# A nanobody against Actinomycetes signal peptidase I

The nanobody covered a surface of Actinomycetes signal peptidase I made of strands and adjoining loops, where arginines lay beside tryptophan, valine, leucine and proline. All structures and binding outcomes here were computed, and none was measured.

Target sequence: MAWWIRVTVRGHSMSPTLHDGQRLVARRLRRHPRRGDVIVFRVPDDELPHRIKRVAAVAGDPLPDWLAPALPGLSHVPPGHVAVVGDNPRSQDSRQLGLVDCRDVLGRVPGT

Starting nanobody: EVQLVESGGGLVQAGGSLRLSCVASGITLSNNDLAWYRQPPGNERDWVATIYKTNTLYADSVKGRFTVSRDNAKNTLYLQMNSLEPEDTATYYCWDDDYRIWGQGTLVTVSS

Modelled complex:
Amino acid sequence: MAWWIRVTVRGHSMSPTLHDGQRLVARRLRRHPRRGDVIVFRVPDDELPHRIKRVAAVAGDPLPDWLAPALPGLSHVPPGHVAVVGDNPRSQDSRQLGLVDCRDVLGRVPGT
Amino acid sequence: EVQLVESGGGLVQAGGSLRLSCVASGITLSNNDLAWYRQPPGNERDWVATIYKTNTLYADSVKGRFTVSRDNAKNTLYLQMNSLEPEDTATYYCWDDDYRIWGQGTLVTVSS
């Protein structure tokens, strides 16, 4: 299995950190993402092959205040999940996408 | 303190060779996922090469000309750069993916 994957950025959700059309290499994760990681992940039934977002919270963290109203009944990020946000303030985040299952994470973009 | 320090950059004529070194202190590089990146003047940081154990991966633009290697006894990552071209002009950075740290960079200038 490849330890790194080649990824092309689609869209503007990580602007200005990453740009539409930018070609990257992402590292396949051996363990769960950490807060602040930029991750590449699948969303089931999404028209795009992958999405790229920043991890705002990890398993065991309290839900961020901006997210908690969208996920009533949860106080903390459950095991095996992370909450995500785009660096572009106009982008979608876990309020629309939900929590990201770590099994859907394809890799992490280093140096971001 | 944990740090990576690159050296070996300089001015070289097209067709020439340089070997870059990245010496780690405060950490052991063995078995870590290590990479070289470069940032051309006025441009984004681009991935160059990755080494993990004995596996290596190269950007298409450097394949066949650059070789990444590691000397665990000296706790040092190397980049051997042959057949240098003006478009290889950049600040070169080493990256340790396990500790998620950058080096300070070493400037390579390739003149025609």

Numbering runs sequentially along each chain and follows no antibody scheme. Residues belong to the binder unless identified as the target's.

In the starting model, CDR1 and CDR2 gathered around target W3 and W4, while framework W47 lay against target V25. CDR3 formed salt bridges with target R27, R30, D37 and R108, and its W95 rested on target P110 and G111.

## Design 1: D33->G

Under D33->G in CDR1, the predicted interface became much stronger. D33 had lain against target W4 and R27, hydrogen-bonding to the first and forming a salt bridge with the second. Glycine only grazed target W4, but the binder shifted: N32 gained a backbone hydrogen bond to that tryptophan, and Y52 and D97 settled against it. Y52 packing and a D98 salt bridge with target R30 were lost.

Removing the side chain probably allowed a fit worth more than the aspartate's own bonds. This design became the running best.

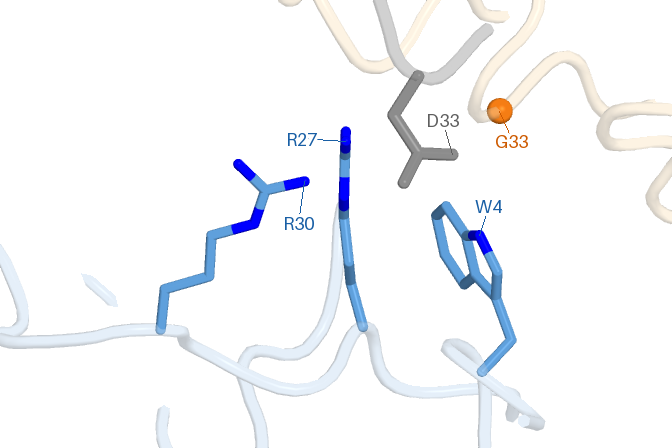
D33->G beside target W4, R27 and R30, with the old side chain gray, the new one orange and target residues blue. Dashes in these pictures mark polar contacts in a single prediction; the description keeps to bonds found in a majority of the models.

## Design 2: T28->P

With T28->P in CDR1, the complex was predicted to be about as stable as before. Neither residue made lasting contact with the target, and the loop apparently tolerated proline's restricted backbone. The substitution was not kept.

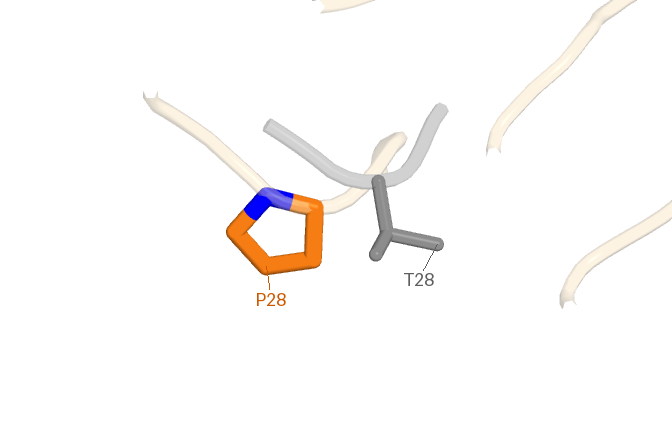
T28->P, with no target residue near enough to draw.

## Design 3: L57->F

Following L57->F in CDR2, the binder was expected to bind much more weakly. Leucine had only brushed target W4, and with phenylalanine the binder could not be placed reliably. That light contact did not explain the loss, though the rigid ring may have lacked room among its neighbours. L57 stayed.

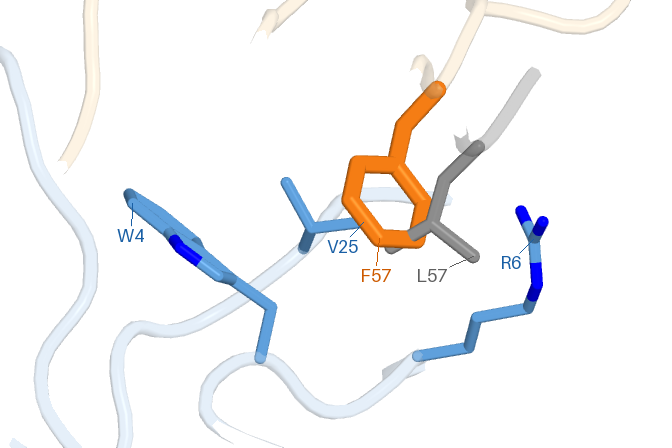
L57->F near target W4, R6 and V25.

## Design 4: N32->D and Y52->F

Under N32->D in CDR1 and Y52->F in CDR2, the modelled interface became much weaker. Position 32 traded its backbone hydrogen bond to target W4 for a salt bridge with target R27. F52, lacking the tyrosine hydroxyl, held target W4 but lost target W3, while D97 reached target P110. The new contacts apparently did not compensate, but neither substitution could be blamed alone. Both were dropped.

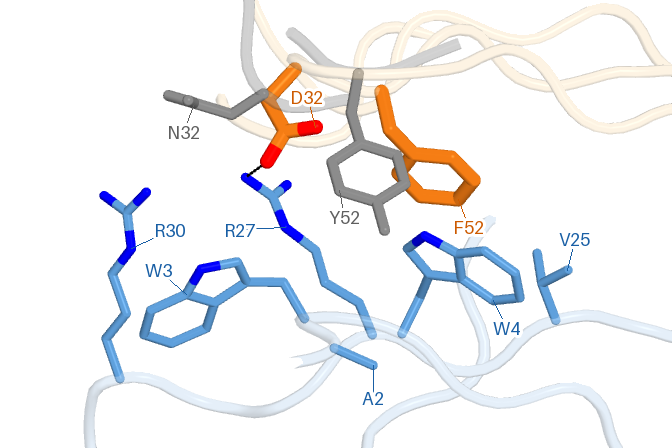
N32->D and Y52->F with target W3, W4, R27 and nearby residues.

## Design 5: D98->L

With D98->L in CDR3, the computed complex was far less stable. In the running best, D98 formed a salt bridge with target R27, whereas the leucine variant had no dependable binding position. A hydrocarbon side chain cannot balance arginine's charge, which probably explained the loss. D98 was retained.

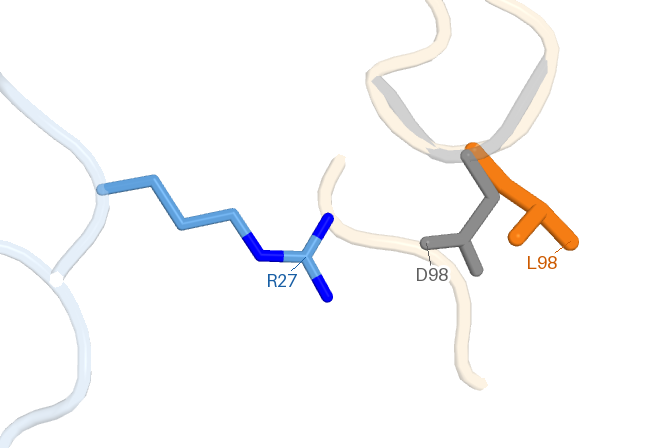
D98->L beside target R27, with the variant overlaid on the earlier design's pose.

## Design 6: D97->A

Following D97->A in CDR3, predicted binding was much weaker. D97 had touched target W4 and paired with both target R27 and R108. With alanine, the binder's placement became uncertain, suggesting that a carboxylate shared between these arginines anchored the loop. The aspartate stayed.

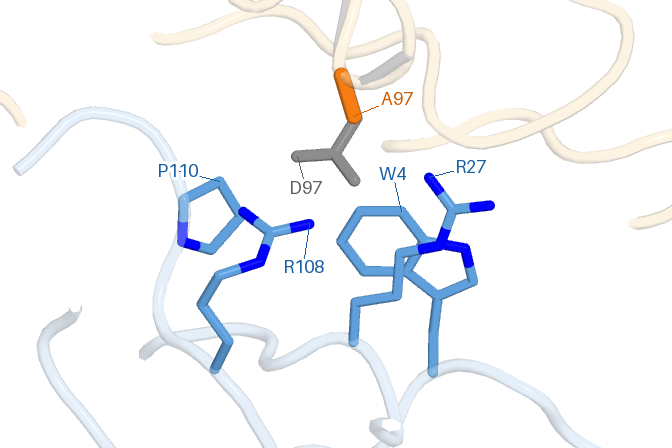
D97->A superimposed on the earlier pose, with target W4, R27, R108 and P110.

## Design 7: G33->L and Y52->F

Under G33->L and Y52->F, the predicted interface became neither appreciably stronger nor weaker. L33 lay against target W3 and R27, and F52 kept only target W3. As the binder shifted, N32, T50 and D97 lost contacts with target W4. In exchange, T50 met target W3, L57 met target V25, and framework Y37 hydrogen-bonded to the backbone of target P110.

A bulky residue at 33 thus seemed tolerable in a different arrangement. The running best was unchanged.

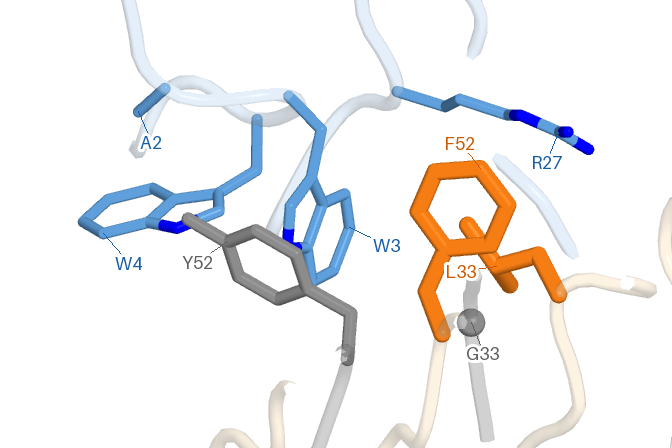
G33->L and Y52->F among target A2, W3, W4 and R27.

## Design 8: Y52->V and Y58->F

With Y52->V and Y58->F in CDR2, the complex was predicted to be less stable. V52 retained target W3 but lost target W4, while D97 gained packing against target R27. F58 preserved the backbone hydrogen bond to target R6, which needed no hydroxyl. Reduced contact with target W4 was a plausible cause, although the substitutions were not separated. Neither was kept.

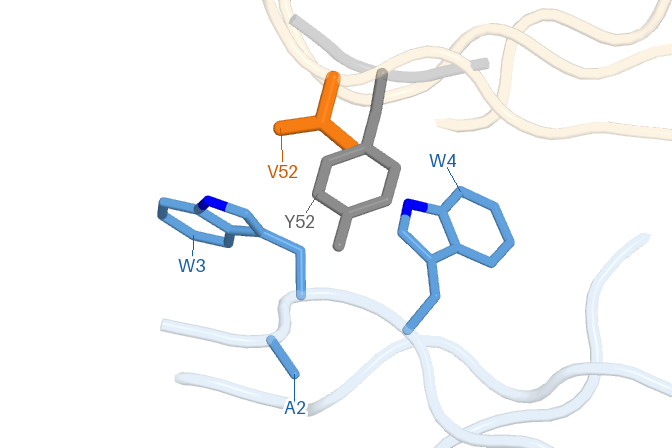
Y52->V near target A2, W3 and W4.

## Design 9: R100->D

Following R100->D in CDR3, the binder was expected to bind far more weakly. R100 had lain against target R34 and R108 despite their like charge, and formed a salt bridge with target D37. The aspartate variant yielded no trustworthy arrangement. Although an acid might seem suited to those arginines, it probably sacrificed the long side chain's packing and repelled target D37. R100 remained.

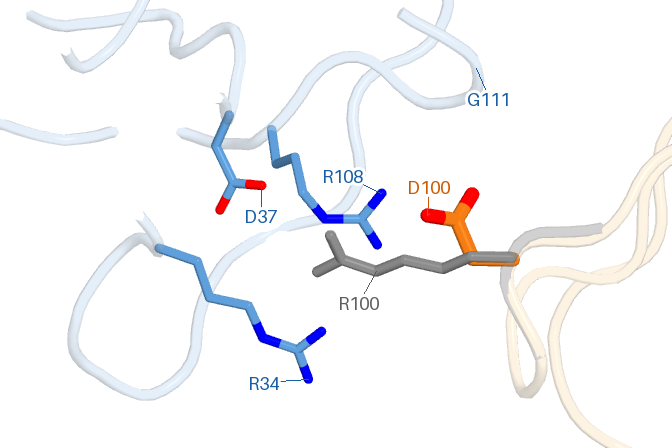
R100->D overlaid on the earlier pose, with target R34, D37, R108 and G111.

## Design 10: L57->K and D97->N

Under L57->K and D97->N, the computed interface became much weaker. No reliable placement emerged, so the new contacts were unknown. Asparagine removed the charge that had paired with target R27 and R108, while lysine brought positive charge toward an arginine-rich surface. Either could have hurt, and both were discarded.

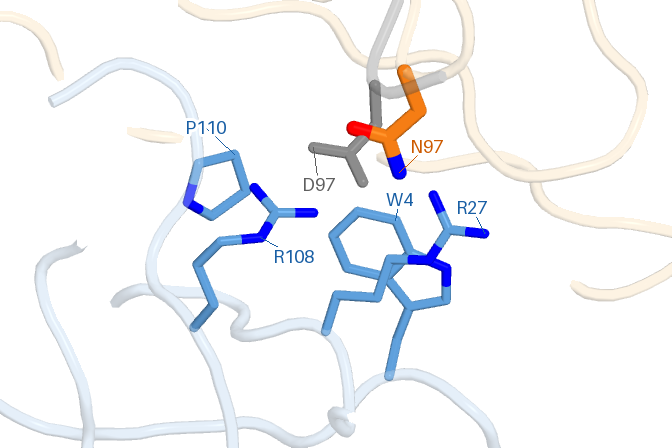
D97->N laid over the earlier pose, with target W4, R27, R108 and P110.

## Design 11: Y52->A and L57->F

With Y52->A and L57->F, the modelled complex was more stable. A52 gave up target W3 but still met target W4, and F57 spread across target W4, R6 and V25. N32 replaced its backbone hydrogen bond to target W4 with one to target R27, and made a new hydrogen bond to the tryptophan. Y37 bonded to the backbone of target P110, while W95 lost that proline and Y58 lost its bond to target R6.

Since L57->F alone had fared badly, shrinking residue 52 probably let the ring settle. The pair was carried forward as the running best.

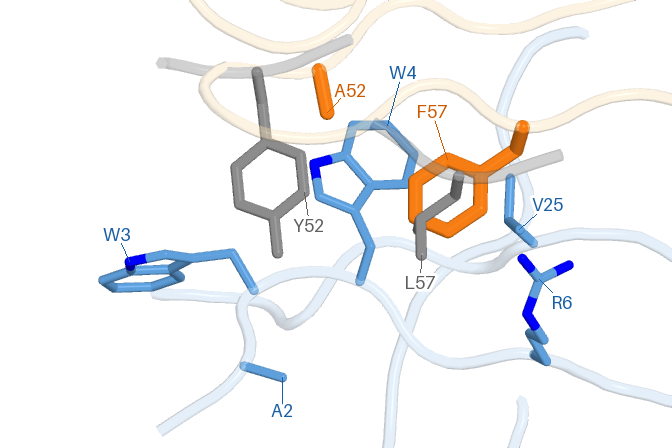
Y52->A and L57->F with target A2, W3, W4, R6 and V25.

## Design 12: T28->P and F57->A

Following T28->P and F57->A, predicted binding was much weaker. Residue 28 still made no lasting contact, and A57 lost all the ring's packing. The hydrogen bonds gained in design 11 disappeared, N32 regained its earlier backbone bond, and both N32 and A52 met target W3. Because T28->P had earlier made little difference alone, the missing ring was the likelier cause. Neither substitution was kept.

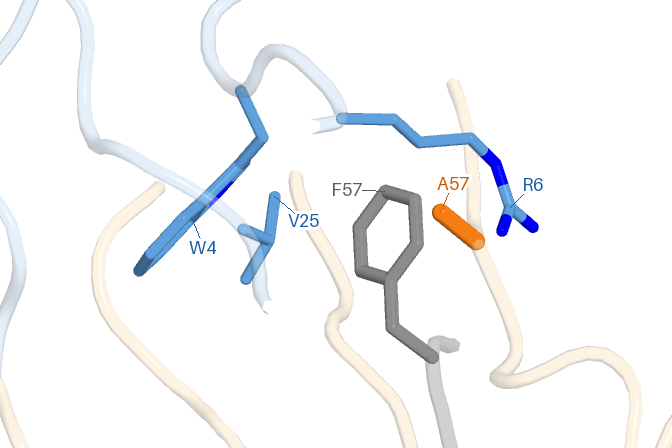
F57->A beside target W4, R6 and V25.

## Design 13: R100->Q

Under R100->Q, the predicted interface became far weaker. The variant could not be positioned with confidence. Glutamine removed the like charge near target R34 and R108, but could not form a salt bridge with target D37. Together with design 9, this suggested that arginine's charge pairing and packing outweighed the repulsion. R100 stayed.

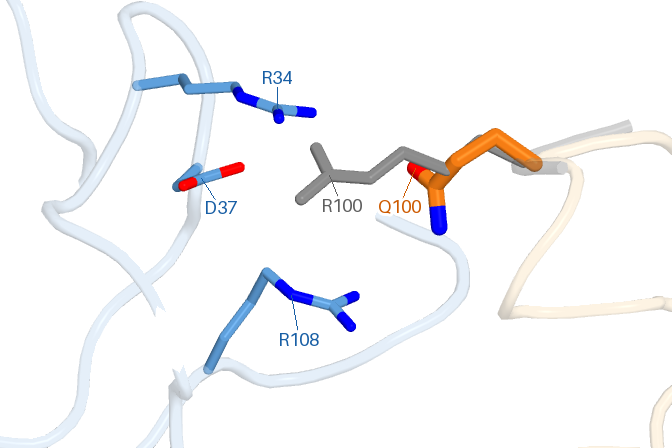
R100->Q near target R34, D37 and R108.

## Design 14: N32->R

With N32->R, the complex was expected to be much less stable. N32 had hydrogen-bonded to target W4 and R27, and its replacement left the binding geometry unresolved. A long cationic side chain may have crowded this spot or repelled target R27. Asparagine was retained.

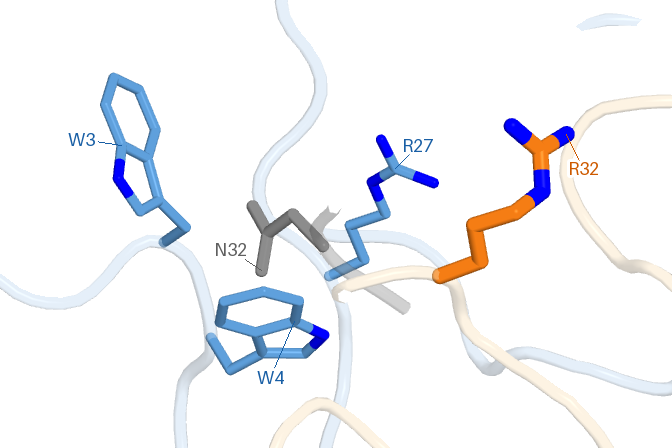
N32->R beside target W3, W4 and R27.

## Design 15: G33->A

Following G33->A, modelled binding was far weaker. Glycine had just skimmed target W4 and R27, and alanine gave no credible placement. This arrangement may have needed glycine's backbone freedom or lacked room for a methyl group. Leucine had been tolerated in design 7, but with different CDR2 residues and a shifted binder. G33 stayed.

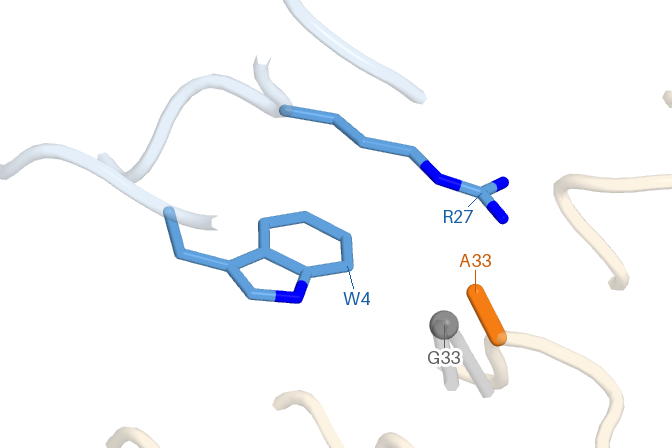
G33->A near target W4 and R27.

## Design 16: W95->H

Under W95->H in CDR3, the computed interface became stronger. Tryptophan had rested on target G111, which histidine scarcely reached, so the contacts did not explain the gain. A smaller, more polar ring may have been easier to accommodate. This design became the running best.

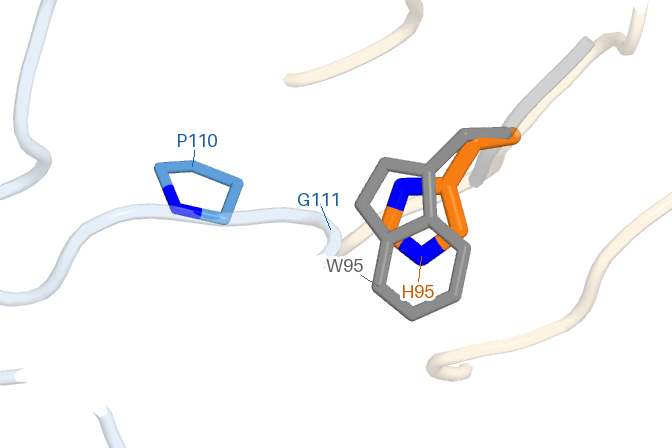
W95->H beside target P110 and G111.

## Design 17: A52->W

With A52->W, the predicted complex was less stable. Tryptophan kept contact with target W4 and added target W3, but N32 lost its hydrogen bond to target W4. The extra bulk apparently disturbed a neighbouring interaction worth more than the added packing. A52 remained.

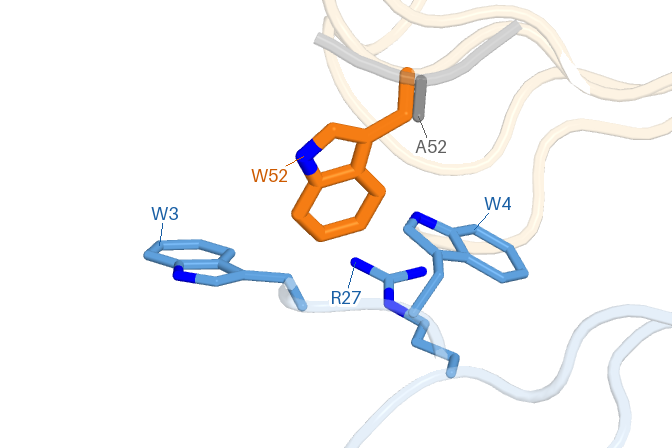
A52->W with target W3, W4 and R27.

## Design 18: A52->H and H95->W

Following A52->H and H95->W, the binder was expected to bind much more weakly. H52 touched target W3 and W4 and hydrogen-bonded to the latter, while W95 covered target P110 and G111. Framework E44, R45 and W47 gained contacts with target H19, Q22 and R6, respectively. However, N32 lost its hydrogen bond to target W4, and Y37 lost its hold on target P110 and G111.

Undoing design 16 and enlarging residue 52 may both have contributed. Neither substitution was kept.

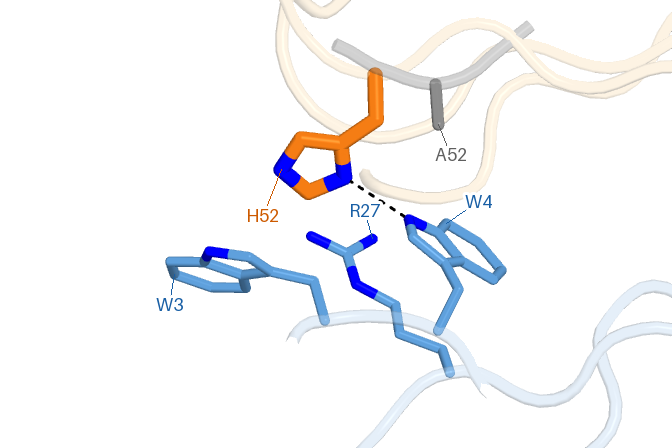
A52->H near target W3, W4 and R27.

## The final design and what this target wants

Design 16 was the best overall, carrying D33->G, Y52->A, L57->F and W95->H. Its interface was modelled with confidence and predicted to be much stronger than the starting one.

Final nanobody: EVQLVESGGGLVQAGGSLRLSCVASGITLSNNGLAWYRQPPGNERDWVATIAKTNTFYADSVKGRFTVSRDNAKNTLYLQMNSLEPEDTATYYCHDDDYRIWGQGTLVTVSS

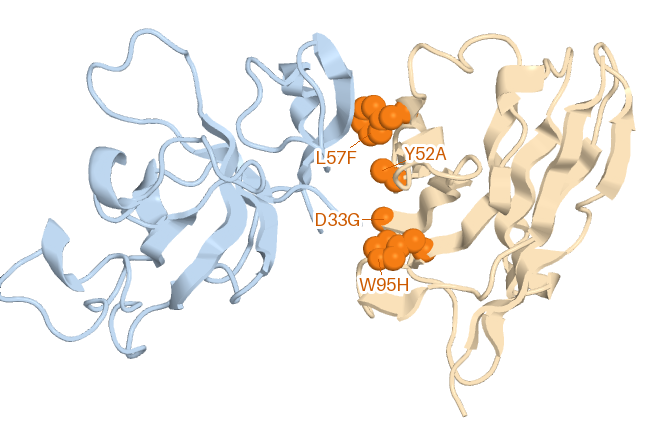
The whole final complex, with the target pale blue, the binder pale orange and side chains that differ from the start as orange spheres.

Around target W4, the predictions favored glycine at 33, a hydrogen-bonding asparagine at 32, and alanine at 52 paired with phenylalanine at 57, whose ring also reached target R6 and V25. In CDR3, they favored acidic side chains at 97 and 98 facing target R27, with D97 also engaging target R108, and arginine at 100 reaching target D37. Histidine was preferred to tryptophan at 95. Framework Y37 and W102 held the loop at target P110 and G111, W47 covered target L24 and V25, and D60 paired with target R23, although these positions were never varied.

The predictions argued against removing the CDR3 charges, placing arginine at 32, or enlarging 33 or 52 once F57 was present. They favored choosing positions 33, 52 and 57 together, because the same side chain could help or harm depending on its neighbours.